Client: The target is a glyoxalase-related protein domain-containing protein from Enterobacteriaceae: MSKELLMERISRFDLQDQGVEILLALDGFIVNEPLNVRQLKMHAKLMKNTLSTKGIVVKTTQSQELVALFHGFKDWRNAVDQLGSSES

The starting nanobody is: QLQLVESGGGLVQAGGSMRLSCAASGTSFLLGMGWHRQAPGKQRELVARILFDKPTYDDSVKGRFTISRDNTKNTVYLQMNSLKVEDTAVYYCAALEFTLLHGQGTASDYWGQGTQVTVSS

The predicted pose of the binder on its target:
């Protein structure tokens, strides 16, 4: 996980006031390796849905970027490129 | 255990300047660091903090105080300029730590012991 990039991106999205809840939602998804793009999309969807039940709205593109950073990628594009090249 | 080591503080004349420092020990996920203050007979109040790399200031100190972080993000500084008698208080460093626990993550507040800042007229 790139903690510095994740914290910077939360601030760039103007989500710092919800930052703890965002981290709790990110932490709540358990992945058994190996990681793939479908699991990242599922994590992003579950994060967004979990936050929505608490009245916190995060765009799909924002959730995908935050999930990518949480899993140690530089951004969503980087995650898709790296994991797509290693799939099947 | 996260520990906060404060330095700075003391006596200064109104209109003067002072710099406070606070260093956090250990390798932790620090979401933010900042400063609160408590004047005699008053509640502790936020002065300034950096949370998720965004600084926030109480209205009473905007334009006079500046919060910053070093490159490691383990040390925070409060530059206090144009000090007023009403800035007299005990200043406490605060840090917010997050622990990842695979669905049982927690956020915890940590506090320094405080340092006295006294502004004389």
């Amino acid at each position: 996980m790139s903690k510095e990039l994740l914290m910077e991106r939360i601030s760039r999205f103007d989500l710092q006031d919800q930052g703890v809840e965002i981290l709790l939602a990110l932490d709540g998804f358990i992945v058994n390796e190996p990681l793939n793009v479908r699991q990242l999309k599922m994590h992003a969807k579950l994060m967004k849905n979990t936050l929505s039940t608490k009245g916190i709205v995060v765009k799909t593109t924002q959730s995908q970027e935050l999930v990518a950073l949480f899993h140690g990628f530089k951004d969503w594009r980087n995650a898709v490129d790296q994991l797509g090249s290693s799939e099947s | 255990q996260l520990q906060l080591v404060e330095s700075g503080g003391g006596l200064v004349q109104a209109g003067g300047s002072m710099r406070l420092s606070c260093a956090a020990s250990g390798t932790s996920f620090l979401l933010g660091m900042g400063w609160h203050r408590q004047a005699p007979g008053k509640q502790r109040e936020l002065v300034a903090r950096i949370l998720f790399d965004k600084p926030t200031y109480d209205d009473s100190v905007k334009g006079r105080f500046t919060i910053s972080r070093d490159n490691t993000k383990n040390t925070v500084y409060l530059q206090m300029n144009s000090l007023k008698v009403e800035d007299t208080a005990v200043y406490y460093c605060a840090a917010l730590e997050f622990t990842l626990l695979h669905g049982q993550g927690t956020a915890s507040d940590y506090w320094g012991q405080g340092t006295q800042v006294t502004v004389s007229s």

How does it sit?

Consultant: The structures and all effects on binding are computed predictions, not measurements. Numbering runs sequentially along each chain. The binder's Phe29 and Leu31 in CDR1, Phe52 in CDR2 and Phe98 in CDR3 gather around target Leu23, on a largely hydrophobic helical surface that includes Met7, Val20 and Leu24. Further along CDR3, the backbone from Leu101 to Gly105 hydrogen-bonds to target Asp27.

Client: What does L31V in CDR1 do?

Consultant: Predicted affinity rises, and this design becomes the running best. Leucine rests against target Leu23, whereas the shorter valine only grazes Met7, Val20 and Leu23. Those lighter contacts don't explain the gain.

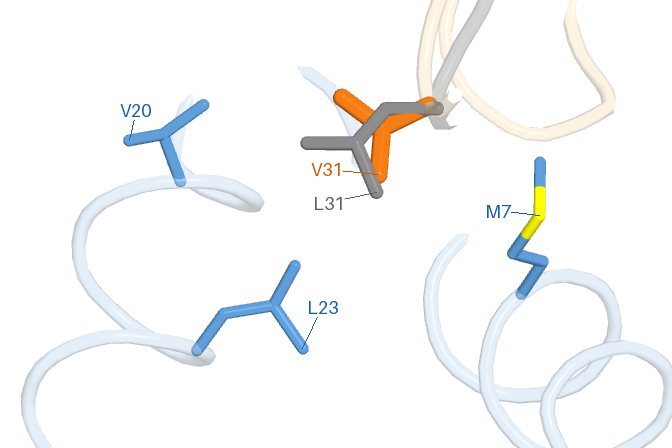
L31V beside target Met7, Val20 and Leu23, with the old side chain gray, the new one orange and target residues blue. In every panel, a dashed line is a polar contact in that particular model; the discussion ignores those that don't recur across predictions.

Client: And F29W, in the same loop?

Consultant: It ranks higher and is carried forward. Tryptophan covers the same target residues as phenylalanine, Met1, Lys3, Met7 and Leu23, and binder Val31 now settles against Met7. The larger ring probably fills this mostly nonpolar patch better.

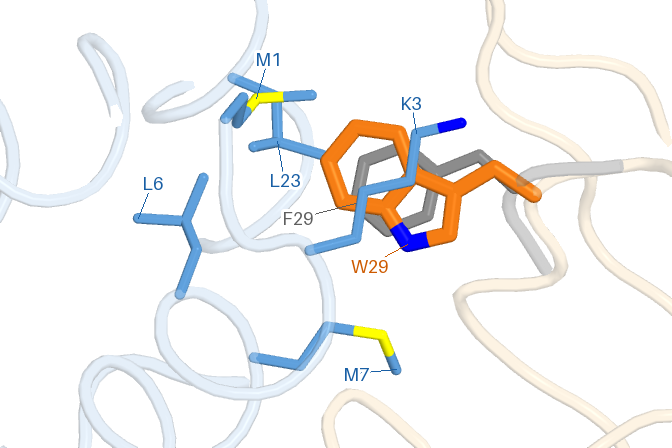
F29W with target Met1, Lys3, Leu6, Met7 and Leu23.

Client: What about L30I next door?

Consultant: Predicted affinity holds level, so the binder keeps Leu30. Either side chain only brushes target Met7, which suggests that its shape matters little here.

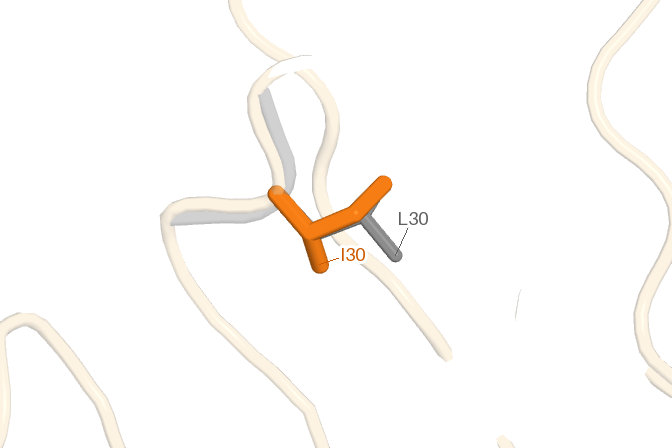
L30I, with no target residue near enough to draw.

Client: How does F98E in CDR3 fare?

Consultant: It ranks far lower. In the running best, Phe98 lies against target Val20, Leu23 and Leu24; with glutamate, the binder cannot be placed reliably. Burying a charge among those hydrocarbon side chains is likely costly.

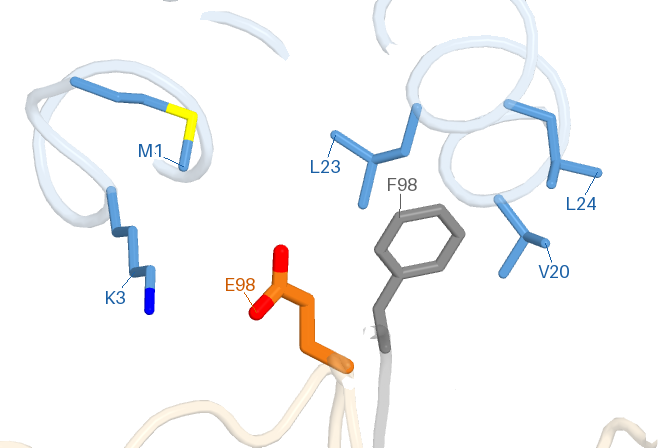
F98E laid onto the earlier design's pose, with target Met1, Lys3, Val20, Leu23 and Leu24.

Client: And F98I?

Consultant: The ranking is about the same, and Phe98 stays. Isoleucine still meets target Val20 and Leu23, though not Leu24. Binder Gln104 loses its hydrogen bond to target Asp27, and binder Ala107 its contact with Val20. A nonpolar side chain apparently serves here even without a ring.

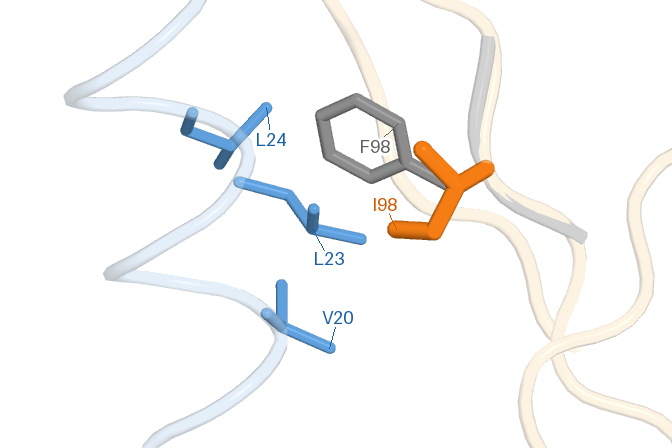
F98I with target Val20, Leu23 and Leu24.

Client: What about F98W?

Consultant: Predicted affinity falls sharply. Tryptophan still reaches target Val20, Leu23 and Leu24, but binder Val31, Leu100 and Leu101 lose their respective contacts with target Met7, Phe70 and Asp27. The extra bulk may push neighboring parts of the interface out of place.

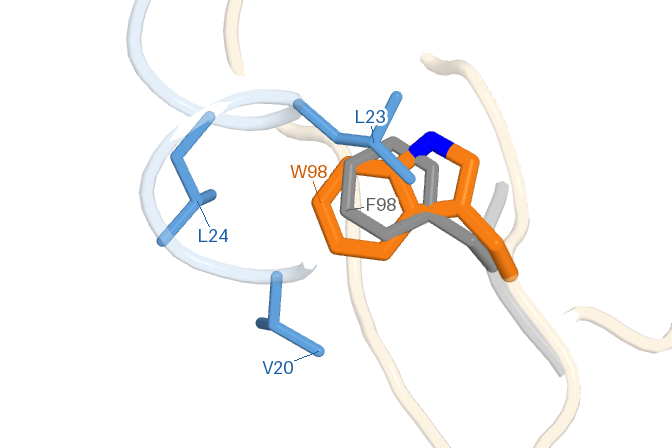
F98W with target Val20, Leu23 and Leu24.

Client: What happens with L51I in CDR2?

Consultant: The design ranks far lower. Leucine skims target Gln16 and Asp17, and isoleucine sits more closely against Gln16. However, binder Val31 comes off target Met7, and binder Gln104 loses its bond to Asp27. Branching next to the backbone may disturb the loop.

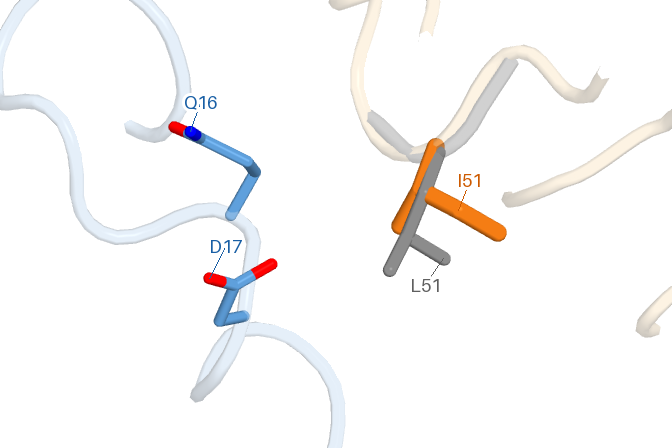
L51I with target Gln16 and Asp17.

Client: And G103K in CDR3?

Consultant: Predicted affinity is essentially unchanged, so glycine stays. Lysine keeps the backbone-to-backbone bond with target Asp27 and adds contact with target Gly28 and Ile30. Binder Asp53 gains hydrogen bonds to target Ser11 and Gln16, and binder Lys54 meets Asp17. But glycine's other bond to Asp27 goes, as does that of binder Gln104, and binder Ala107 leaves Val20. Gains and losses may cancel.

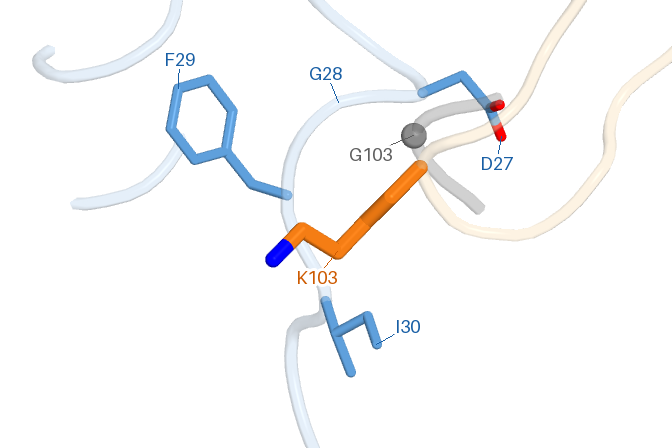
G103K with target Asp27, Gly28, Phe29 and Ile30.

Client: How about L101G, in that loop too?

Consultant: It ranks higher and becomes the running best. Both residues bond to target Asp27 through the backbone, so the leucine side chain seems dispensable. Glycine may ease the loop's turn, though the contacts themselves show no reason for the gain.

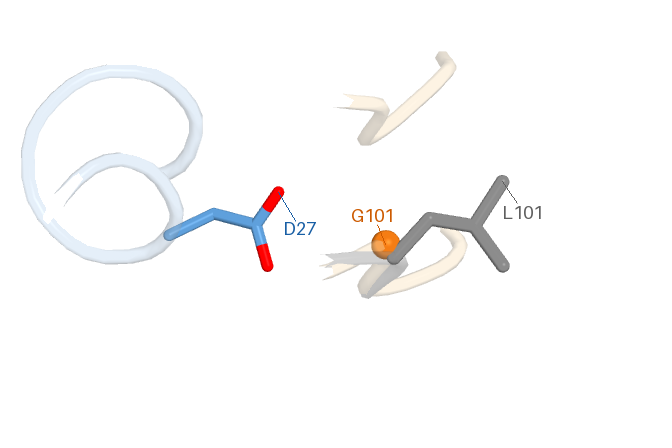
L101G with target Asp27.

Client: What does F98H do?

Consultant: Predicted affinity falls a long way. Histidine lies on target Leu23 and Leu24, as phenylalanine does in the running best, but binder Val31 loses target Met7. The more polar ring is probably a poor partner for leucines.

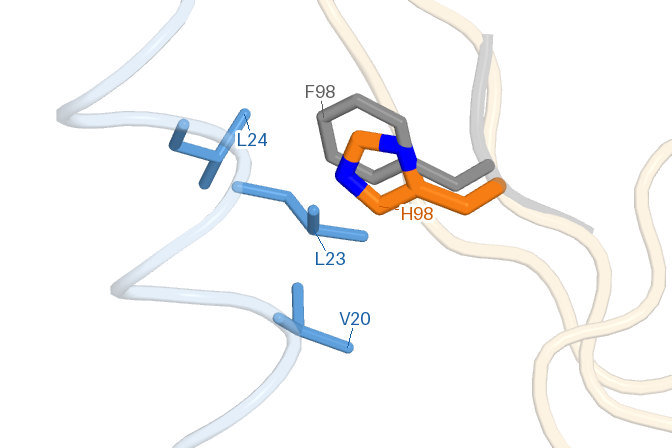
F98H with target Val20, Leu23 and Leu24.

Client: Back in CDR1, what about W29R?

Consultant: That swap ranks far lower. Arginine keeps target Met7 and reaches Glu4, but gives up Met1, Lys3 and Leu23, while binder Ala107 parts from Val20. A flexible, charged chain seems unable to replace the broad aromatic face.

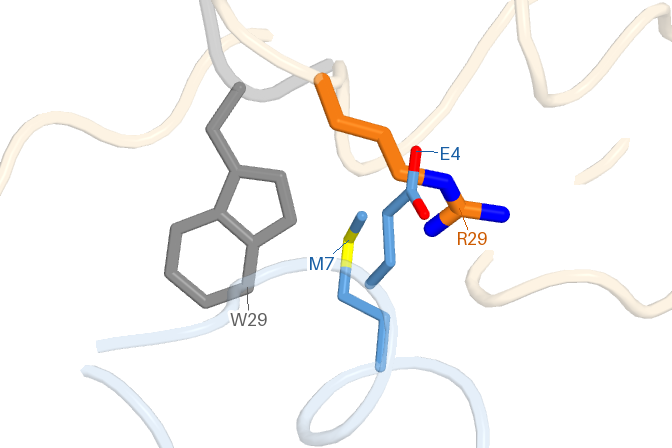
W29R with target Glu4 and Met7, the old binder laid onto the new pose.

Client: And F98D in CDR3?

Consultant: Predicted affinity falls steeply. Where phenylalanine covers target Leu23 and Leu24, aspartate yields no trustworthy arrangement of the complex. As with glutamate, the likely trouble is a charge facing a nonpolar surface.

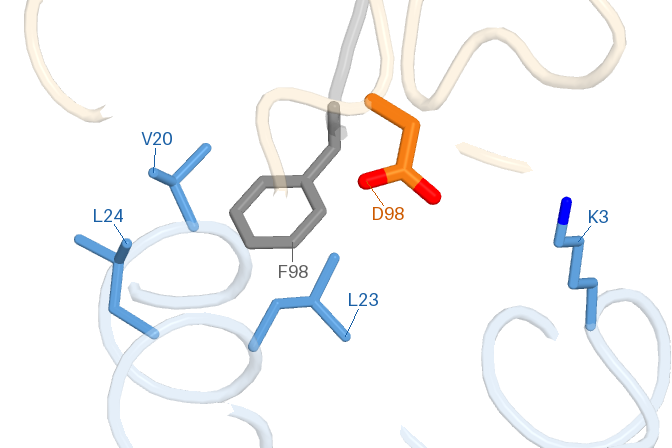
F98D laid onto the earlier design's pose, with target Lys3, Val20, Leu23 and Leu24.

Client: What about the opposite charge, F98R?

Consultant: It also ranks far lower. The binder's placement is too uncertain to say what replaces the contacts with target Leu23 and Leu24. This patch appears to disfavor charge of either sign.

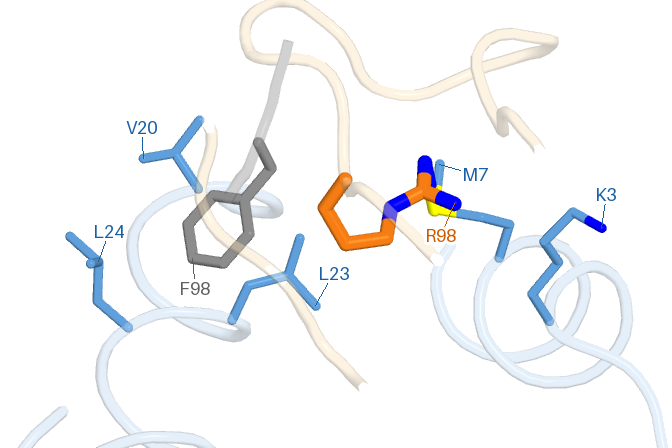
F98R with target Lys3, Met7, Val20, Leu23 and Leu24.

Client: How does L100Y, further along CDR3, compare?

Consultant: Predicted affinity falls, so leucine stays. Both side chains touch target Met1, Asp27 and Phe70, leaving the drop unexplained by contacts. Tyrosine's size or hydroxyl may suit the spot less well.

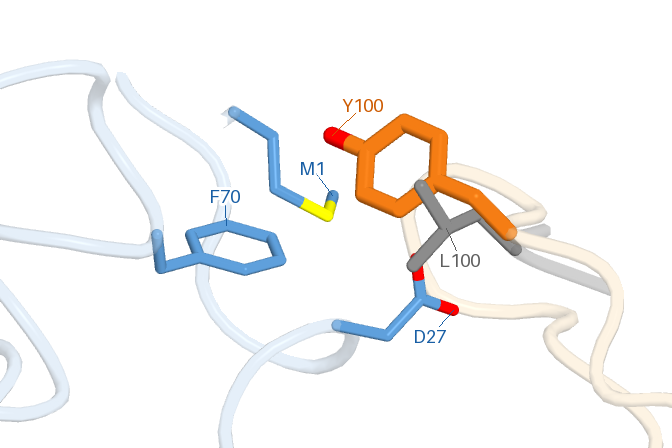
L100Y with target Met1, Asp27 and Phe70.

Client: And D53Y in CDR2?

Consultant: It ranks about level and is not kept. Aspartate lies at the fringe of target Glu4, Met7, Glu8 and Ser11. Tyrosine leans on Met7 and Glu8, and its backbone bonds to Ser11, but binder Phe52 loses its own Ser11 bond. That looks like a trade with no net benefit.

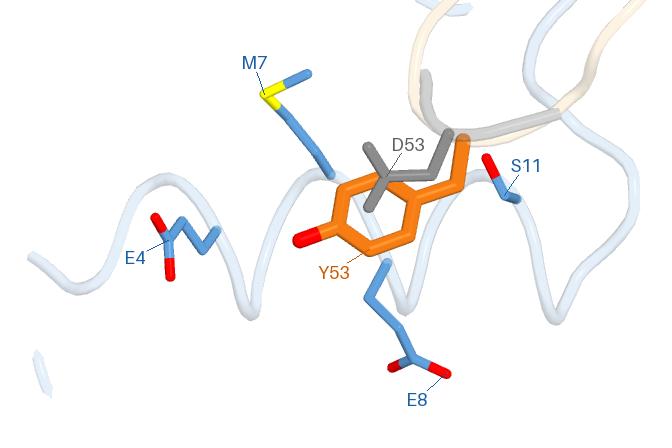
D53Y with target Glu4, Met7, Glu8 and Ser11.

Client: What does W29E do in CDR1?

Consultant: The design ranks far lower. Glutamate retains only target Lys3, losing Met1, Met7 and Leu23, and binder Ala107 comes away from Val20. Any attraction to the lysine seems too small to repay the lost hydrophobic contact.

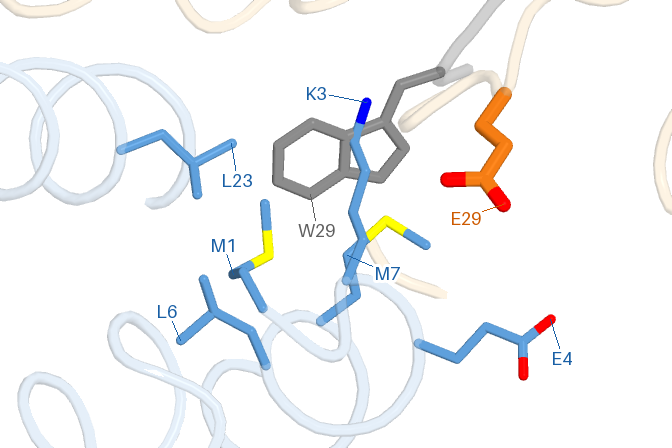
W29E with target Met1, Lys3, Glu4, Leu6, Met7 and Leu23.

Client: And L51N in CDR2?

Consultant: Predicted affinity hardly moves, and Leu51 stays. In the running best, leucine now rests on target Gln16; asparagine does too, adding a hydrogen bond to its backbone. Binder Asp53 meets target Glu8 and takes over the Ser11 bond from binder Phe52. Leucine and asparagine both branch further out than isoleucine, so shape may matter more than polarity here.

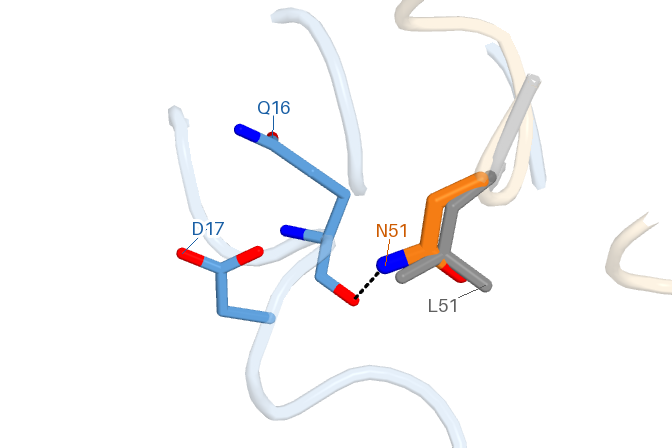
L51N with target Gln16 and Asp17.

Client: Which design ranks highest overall?

Consultant: The one carrying L31V, F29W and L101G. It ranks far higher than the start, and its interface is predicted with confidence: QLQLVESGGGLVQAGGSMRLSCAASGTSWLVGMGWHRQAPGKQRELVARILFDKPTYDDSVKGRFTISRDNTKNTVYLQMNSLKVEDTAVYYCAALEFTLGHGQGTASDYWGQGTQVTVSS

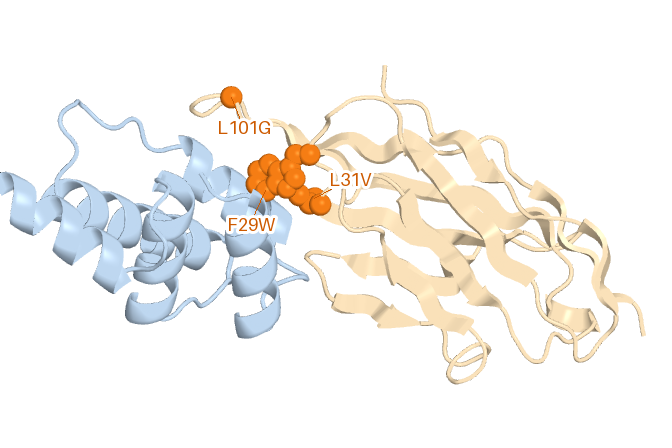
The whole final complex, with the target pale blue, the binder pale orange and side chains that differ from the start as orange spheres.

Client: So what does this target want from a binder?

Consultant: The predictions favor hydrophobic cover around target Met7 and Leu23. On the binder, that means tryptophan at 29, a small valine at 31, and phenylalanine or isoleucine at 98. Binder Phe52 also spans this surface, though no swap tests it. In CDR3, they favor leucine over tyrosine at 100 and glycine at 101, with the backbone from 101 to 105 bonded to target Asp27.

Binder positions 30, 53 and 103 tolerate the swaps tried, but added contacts alone don't raise predicted affinity. The things to avoid are charge at 29 or 98, histidine or the bulkier tryptophan at 98, and isoleucine at 51.